Designing an antibody against an Acidovorax antitoxin domain

This site posed a mixed chemical problem: a binder had to cover hydrophobic side chains, accommodate nearby glutamates and an arginine, and pair with exposed backbone in a glycine-rich tail. The target was an antitoxin Xre/MbcA/ParS toxin-binding domain-containing protein from unclassified Acidovorax, possibly just one domain of it, and the binder was an antibody Fv. All structures and outcomes here came from a prediction model, and real binding may differ.

Target sequence: MNRHSESPENVPTPSHANADTKLDTAVTERTLLQRDLFLRAAEVFGSEGPMWMAKPHDLLNGKSPKEHATNEAGCSKVRQILNSIEYGGVV

Starting antibody: VH: QVQLQQPGAELVKPGASVKLSCKASGYTSTDNFMHWVKQRPGRGLEWIGRIYVPSEYTKYNEKFKSKATLTVDKPSSTAYMQLSSLTSEDSAVYYCARHDGLLTPLSDYWGQGTTVTVSS VL: QAVVTQESALTTSPGETVTLTCRSSTGAVTDDQYVNWVQEKPDHLFTGLIGGTTKRYPGVPARFSGSLIGNKAALTITGAQTEDEAIYFCALAYRGFRVFGGGTKLTVL

Predicted complex (target, then binder):
Amino acid sequence: MNRHSESPENVPTPSHANADTKLDTAVTERTLLQRDLFLRAAEVFGSEGPMWMAKPHDLLNGKSPKEHATNEAGCSKVRQILNSIEYGGVV
Amino acid sequence: QVQLQQPGAELVKPGASVKLSCKASGYTSTDNFMHWVKQRPGRGLEWIGRIYVPSEYTKYNEKFKSKATLTVDKPSSTAYMQLSSLTSEDSAVYYCARHDGLLTPLSDYWGQGTTVTVSS
Amino acid sequence: QAVVTQESALTTSPGETVTLTCRSSTGAVTDDQYVNWVQEKPDHLFTGLIGGTTKRYPGVPARFSGSLIGNKAALTITGAQTEDEAIYFCALAYRGFRVFGGGTKLTVL
């Protein structure tokens, strides 16, 4: 099931609206960052992209790119790795 | 250390197809991209496309999408480019060029090119 | 569609510093275009020099450096040598495609 950020039609009015809004914003931001990385991985590897995102990598100390990409810094590192792989650039 | 071996020349007739080979040796990883480049005198270099060897996923310059087909034979470490419906505009030197992923220090390795001559 | 433009020819002398440039028709060249520089010597001998805009490939002499200057990519040869006489191509990445410049013939007299 996708997160309720798309269509939370039957969600009751929360009693702690500020806390719920803050959580929804953080989840939405992380989801958008990871979606960009999955799209980028598919542009590099084609159908192998999702597998690449899920496999451990030495450059990420044994974490997968998906596990590493939990914030902007982690996503930036993963994007840098993807671009270096595709374009032959040095990181 | 990495070497890319290409045949020196191919003489072909208009309307035919040709399949150019690029055999790689001297490397330890299959996780790489093979690029193909066209050179005509006075025209500089044109990027044709590239193939990601493990998934065989290709990207092409739009100009070459109906002209070139990139494939690989993983067991022989050989990349191929087929050029179809040859015309005199296809007479050129064609290079393969390989780069590894960022997991190791990278170099671009180039073959010495295959000269394709389209002649009736 | 993007066009990459280089000087057609430059002349320098041994020991001098020379800078070759690479311009994009789409705007300023940025770090996201992962500029490559390659050298062509006689008999179709291509050697990669710079990848990722600034990084020398292993074995490339330290006199070669890559940078962004103004809106262009640049290859600088500090203390040119006679063996540096060659044709130099840059290549820019555009959303997964590579586009080469027309090449700069460098003469070292």

Numbering ran sequentially along each chain, without an antibody numbering scheme. Initially, the heavy-chain loops covered target E43 to E48 and I85 to G89, while the light chain lay against target N83, Y87 and V90. Each mutant was built on the running best and compared with it.

1. The first mutant combined heavy-chain G101L + light-chain G51D, at glycines that grazed target I85 and G89, respectively. Predicted affinity was about the same, and the starting design remained the running best. The leucine packed against target F45 and I85, and the aspartate hydrogen-bonded to the G89 backbone. These added contacts brought no net benefit, perhaps because burying a charge or constraining a flexible backbone has its own cost.

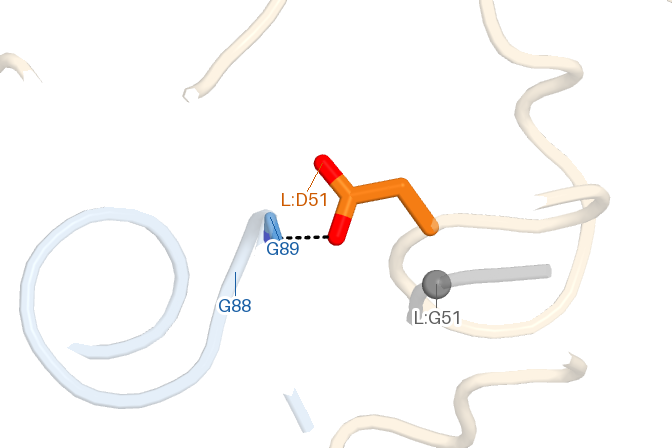
Light-chain G51D is shown near target G88 and G89, with the old side chain gray, the new one orange and target residues blue. Only one of the repeated predictions is pictured each time, with dashes for its possible hydrogen bonds; a bond that most other predictions lack is treated as absent in the text.

2. Heavy-chain Y52S + L103E replaced a tyrosine resting on target F45 and a leucine resting on target L59. The mutant was inferior by the score and was dropped. The model could not place it confidently. Both changes put polar groups where hydrophobic surfaces had met, so either could have been responsible.

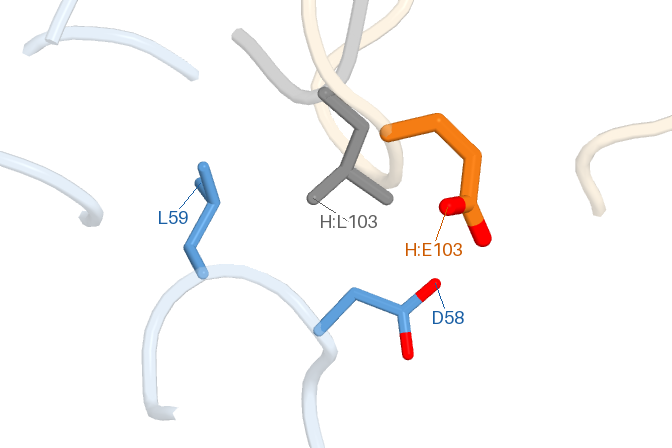
Heavy-chain L103E is shown with target D58 and L59.

3. Next came heavy-chain R50S + Y57R + H99I. The arginine had formed a salt bridge with target E86 and hydrogen bonds to the E43 and V44 backbone. The tyrosine had covered target V44 to G46, and the histidine had bonded to the target I85 backbone. This mutant was less likely to bind, by the model, and was set aside. No reliable pose emerged, and with several contacts disturbed at once the cause remained unclear.

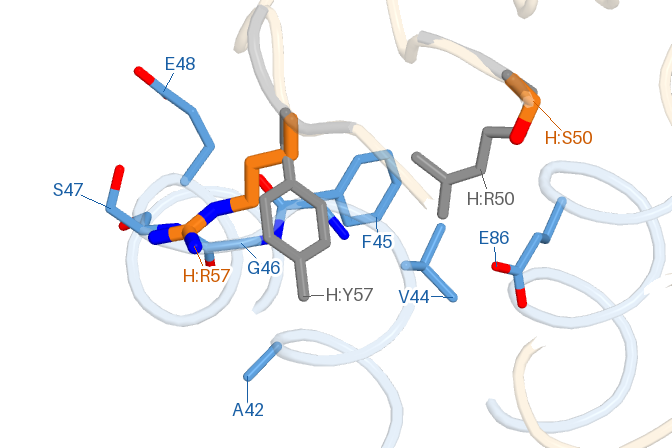
Heavy-chain Y57R + R50S, laid onto the earlier pose, is shown with target A42, V44 to E48 and E86.

4. Heavy-chain R50A + Y57I + light-chain Y34L altered the same arginine and tyrosine, plus a tyrosine lying against target N83 and Y87. The score hardly moved, and the running best stood. The alanine made no lasting contact, the isoleucine kept target F45, and the leucine met target Y87 and V90. The antibody shifted, bringing heavy-chain F33 and H35 to the target's tail. That may have compensated for the lost salt bridge, which was evidently dispensable in this combination.

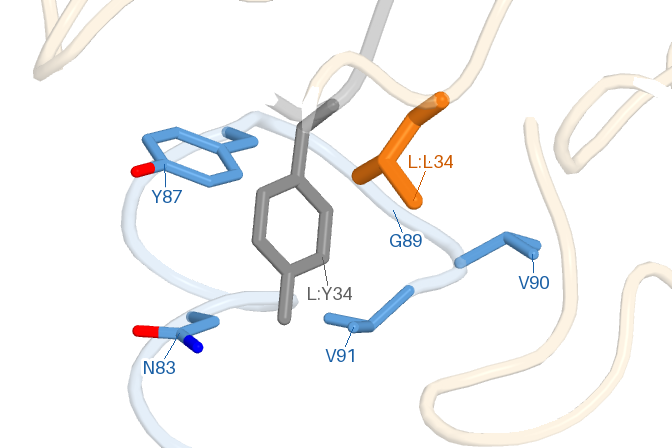
Light-chain Y34L is shown with target N83, Y87 and G89 to V91.

5. In heavy-chain S55Y + light-chain G52F + K55T, the original serine had bonded to the target F45 backbone and touched E48. The glycine had skimmed target G89, and the lysine had leaned on V90. The result was a predicted tie, so nothing was kept. In a shifted pose, the tyrosine packed on target F45 and W52, while the phenylalanine took over V90 from the now disengaged threonine position. The new packing seemed only to replace what was lost.

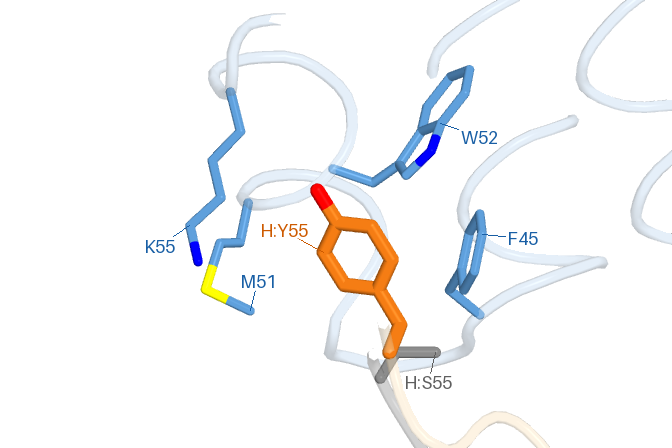
Heavy-chain S55Y is shown with target F45, M51, W52 and K55, with the old binder laid onto the new pose.

6. Heavy-chain L102G + light-chain G96K replaced a leucine with no stable target contact and a glycine whose backbone bonded to target Y87. The pair was predicted to stabilize the complex and became the running best. Neither new residue made a firm contact. Instead, heavy-chain L103 reached target H57, heavy-chain W110 met V90, and light-chain N36 bonded to the G89 backbone. The benefit was probably indirect, perhaps through a reshaping of the loops.

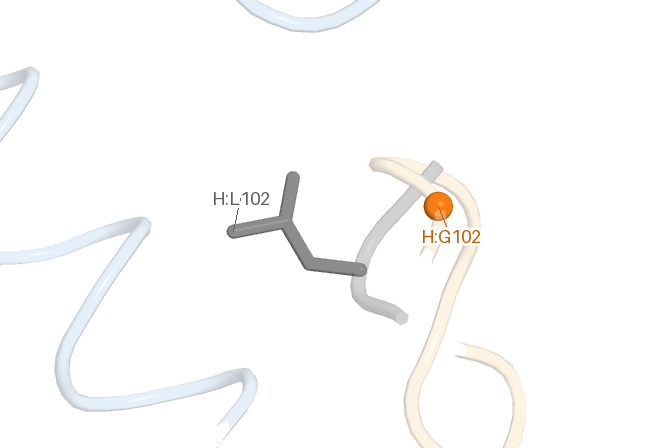
Heavy-chain L102G is shown with the old binder laid onto the new pose and no target residue close enough to draw.

7. Heavy-chain S55N + L103I revisited the serine beside target F45 and E48, and the leucine that now lay against target W52, H57 and I81. Predicted affinity was higher, and both changes were carried forward. The asparagine kept the serine's contacts and added a hydrogen bond to target S47, while the isoleucine packed on target H57, L59 and I81. The amide's extra reach, the branched side chain's fit, or both may have helped.

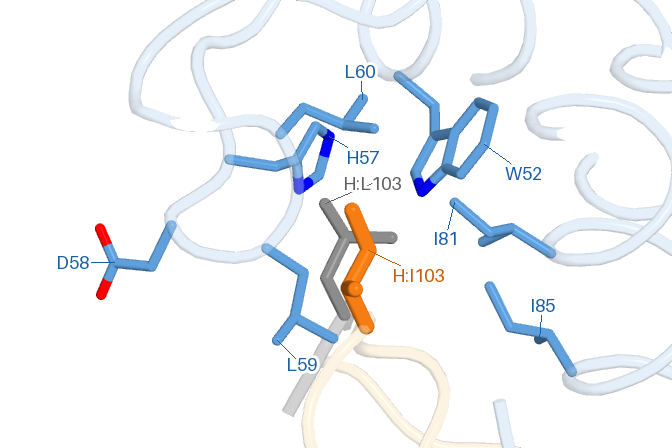
Heavy-chain L103I is shown with target W52, H57 to L60, I81 and I85.

8. Heavy-chain Y52I + light-chain Y34S removed two rings. The first had packed on target F45 and E48, and the second had bonded to target N83 and covered N83 and Y87. A large predicted loss followed, and the mutant was discarded. The pose moved, and the isoleucine only brushed target V44 and F45. The serine bonded to target S84 but missed Y87, and heavy-chain N55 lost its bond to S47. The smaller side chains probably covered too little surface.

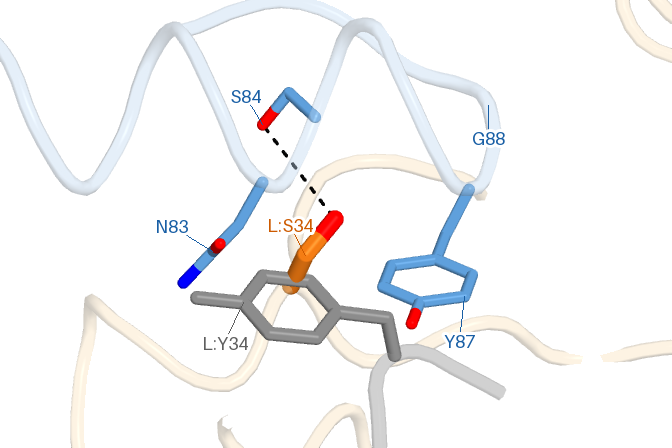
Light-chain Y34S is shown with target N83, S84, Y87 and G88.

9. Heavy-chain Y52I + light-chain Y34R replaced those same tyrosines, over target F45 and E48 and over N83 and Y87. This mutant was far inferior by the score and was not kept. Its position on the target was uncertain. Arginine may have suited the uncharged patch poorly, but the heavy-chain change shared with the previous mutant could also have explained the result.

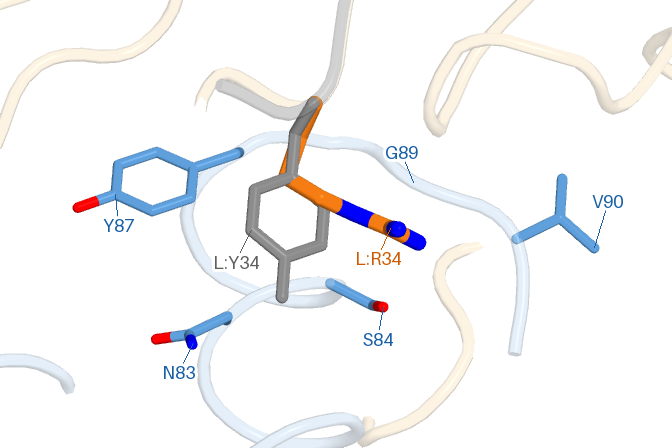
Light-chain Y34R, laid onto the earlier pose, is shown with target N83, S84, Y87, G89 and V90.

10. Heavy-chain Y52A + Y57H altered both tyrosines around target F45, one also touching E48 and the other V44 and G46. The model rated binding much less likely, leaving the running best in place. The alanine lost contact, although the histidine held target F45 and G46 and bonded to the E43 backbone. As the antibody shifted, hydrogen bonds to target S47, N83 and Y87 disappeared. The two tyrosines may have helped position the whole interface.

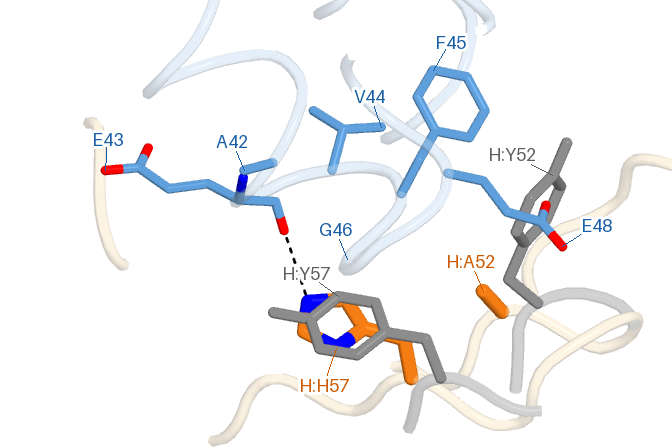
Heavy-chain Y57H + Y52A is shown with target A42 to G46 and E48.

11. Heavy-chain K59Y + T104L changed a lysine that formed a salt bridge with target E86 and bonded to the E43 backbone, despite lying near the positive R40. The threonine had only grazed target L59. The pair was predicted to destabilize the complex strongly and was dropped. Neither replacement held a contact, and in the altered pose heavy-chain R50 lost its bond to target V44. The lysine's attractions may have outweighed the nearby repulsion.

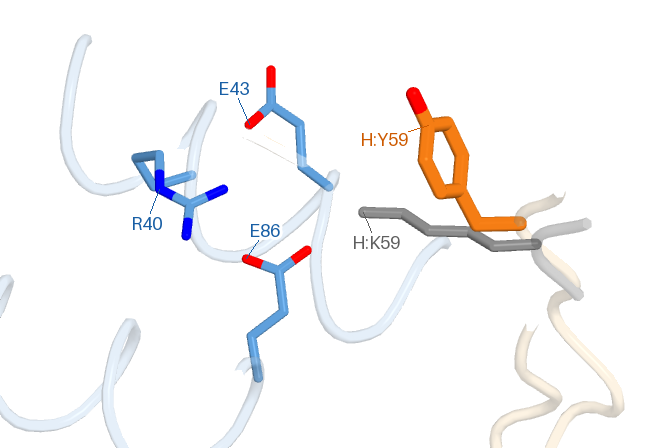
Heavy-chain K59Y is shown with target R40, E43 and E86.

12. Heavy-chain Y52I + K59R again replaced the ring on target F45 and E48 and the lysine paired with target E86. Predicted affinity was much lower, so neither change was retained. The arginine preserved the lysine's interactions, and the isoleucine still touched target F45, but its E48 contact and the heavy-chain N55 bond to S47 were gone. Suspicion therefore fell on the tyrosine's removal, although that change was never tested alone.

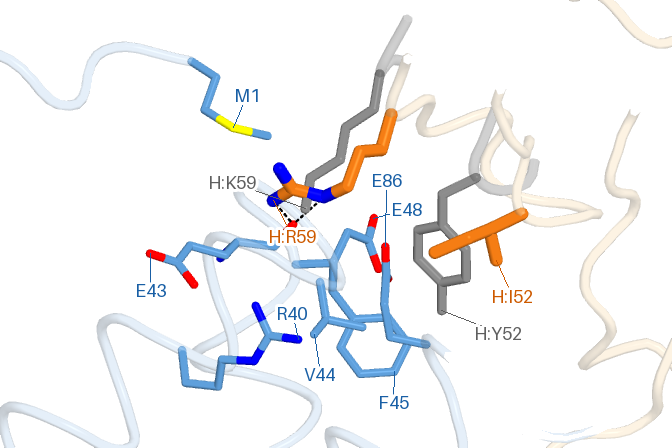
Heavy-chain K59R + Y52I is shown with target M1, R40, E43 to F45, E48 and E86.

13. Light-chain Y57F + A93V + F97L involved a tyrosine on target V90, an alanine on target Y87 and a phenylalanine with no regular target contact. The mutant was superior by the score and became the running best. Each position kept the same partners, or lack of them, so the contacts did not explain the gain. Valine may have fitted the target's ring more snugly, or shedding a hydroxyl may have eased burial.

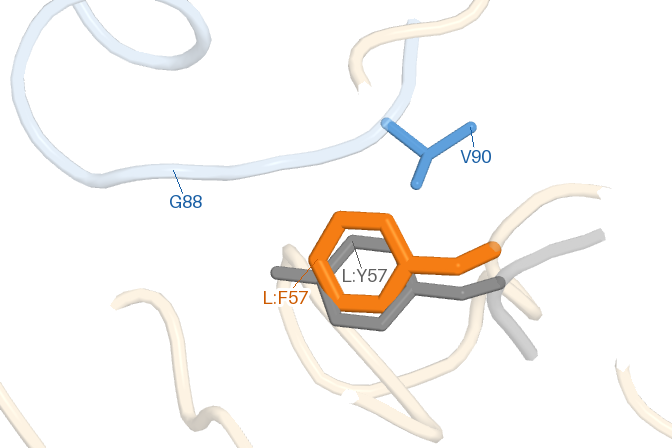
Light-chain Y57F is shown with target G88 and V90.

14. Heavy-chain F33Y + light-chain V93A added a hydroxyl to the ring packed on target V44, F45 and I85, and shortened the valine on Y87. The predicted loss was large, and the running best was unchanged. The tyrosine bonded to the target V44 backbone but lost F45, while the alanine still touched Y87. A polar group in a hydrophobic cluster, looser packing on Y87, or both could have been costly.

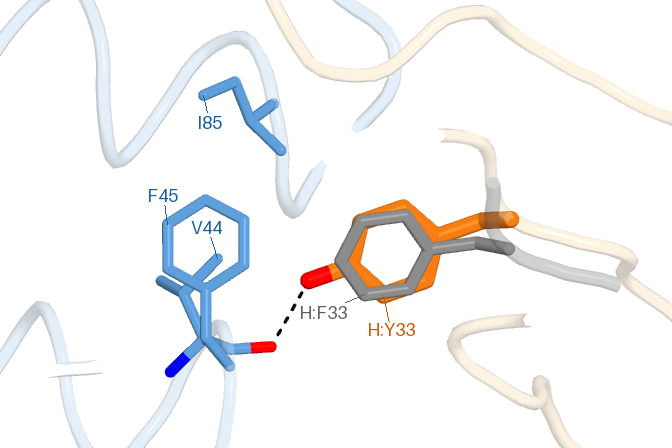
Heavy-chain F33Y is shown with target V44, F45 and I85.

15. Heavy-chain Y52L + Y57R + light-chain R98L replaced the tyrosines spanning target E43 to G46 and E48, and an arginine that packed on target Y87 and bonded to its backbone. By the model, this mutant was far less likely to bind, and it was abandoned. No dependable pose was found. Disturbing the contacts at both target F45 and Y87 plausibly left too little to anchor the antibody.

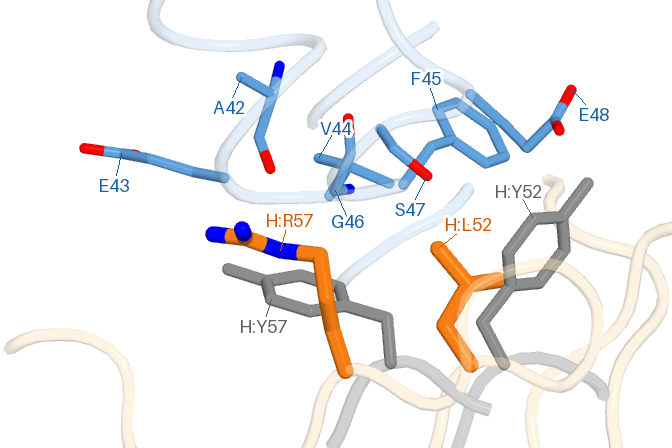
Heavy-chain Y57R + Y52L, laid onto the earlier pose, is shown with target A42 to E48.

16. Heavy-chain Y52N + H99I + light-chain K55N changed the tyrosine on target F45 and E48, the histidine bonded to the I85 backbone, and the lysine on V90. The mutant proved far inferior by the score and was rejected. The model settled on no convincing placement. Isoleucine could not supply the histidine's hydrogen bond, but the missing tyrosine ring was also a likely cause.

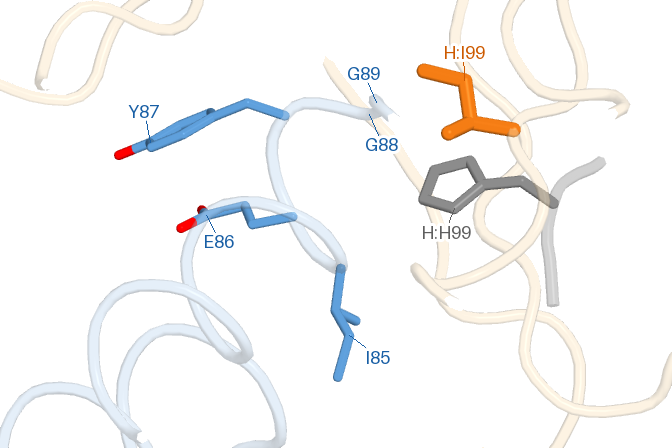
Heavy-chain H99I is shown with target I85 to G89.

17. Heavy-chain G102N + light-chain G52L + K55R replaced glycines that skimmed target I85 and V90, respectively, and the lysine on V90. A predicted gain made this the running best. Of the new residues, only the leucine held contacts, packing on target S84 and G88. Heavy-chain I103 also reached target S84 and I85, and heavy-chain Y57 bonded to the A42 backbone. The leucine may have filled a gap, though the bulkier phenylalanine in mutant 5 had brought no gain with different accompanying changes.

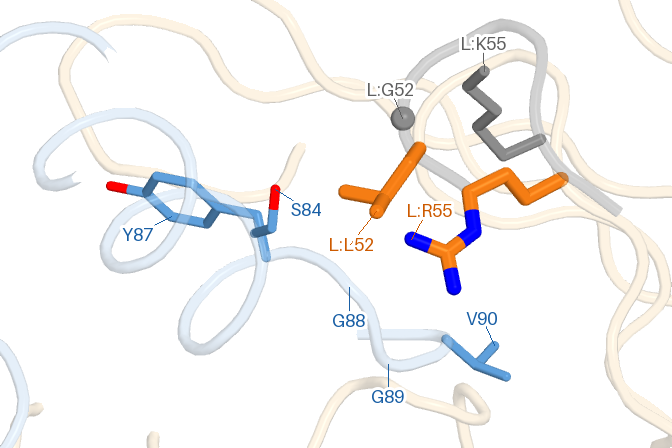
Light-chain G52L + K55R is shown with target S84 and Y87 to V90.

18. Heavy-chain A97Q + light-chain F57Y changed an alanine without stable target contact and a phenylalanine now resting on target G89. Predicted affinity was lower, and the mutant was dropped. The glutamine found no target partner, and the tyrosine bonded to the target G88 backbone. Meanwhile, heavy-chain Y57 lost target A42 and E43, and heavy-chain I103 lost L59. Either change may have disturbed packing more than the new bond repaid.

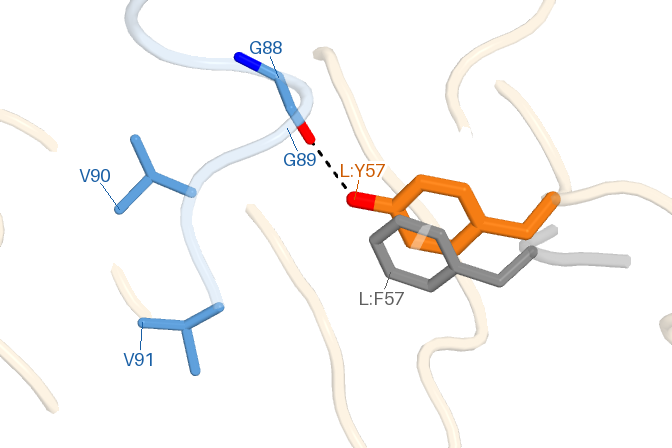
Light-chain F57Y is shown with target G88 to V91.

Mutant 17 was the overall best, far superior to the start by the score and with a confidently predicted interface. It carried heavy-chain S55N + L102N + L103I and light-chain G52L + K55R + Y57F + A93V + G96K + F97L.

Final antibody: VH: QVQLQQPGAELVKPGASVKLSCKASGYTSTDNFMHWVKQRPGRGLEWIGRIYVPNEYTKYNEKFKSKATLTVDKPSSTAYMQLSSLTSEDSAVYYCARHDGNITPLSDYWGQGTTVTVSS VL: QAVVTQESALTTSPGETVTLTCRSSTGAVTDDQYVNWVQEKPDHLFTGLIGLTTRRFPGVPARFSGSLIGNKAALTITGAQTEDEAIYFCALVYRKLRVFGGGTKLTVL

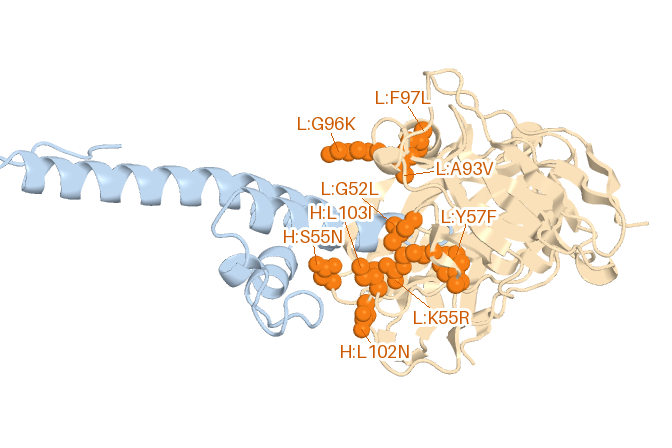
The final complex is shown with the target pale blue, the binder pale orange and side chains that differ from the start as orange spheres.

With changes always made in groups, the lessons for single positions remained inferences. Around target V44, F45 and I85, the predictions favored aromatic cover from heavy-chain F33, Y52 and Y57, edged by an amide at heavy-chain 55 that reached target S47. They also favored a branched hydrophobic residue at heavy-chain 103, against target L59 and I85. Positive side chains met the glutamates: heavy-chain R50 and K59 paired with target E86, and light-chain K96 eventually paired with E43.

Along the target's tail, the favored design placed light-chain Y34 and V93 against Y87, L52 against S84 and G88, and F57 against G89. Light-chain N36 and R98 supplied hydrogen bonds to the tail's backbone, while heavy-chain W47 and W110 and light-chain F100 packed around target V91.

The predictions argued most consistently against replacing heavy-chain Y52, since every mutant that did so lost ground. More tentatively, they disfavored a hydroxyl on heavy-chain F33 or light-chain F57, a charge at heavy-chain 57 or 103, and the loss of heavy-chain K59 or H99. Above all, they favored new contacts that left the aromatic packing around target F45 intact.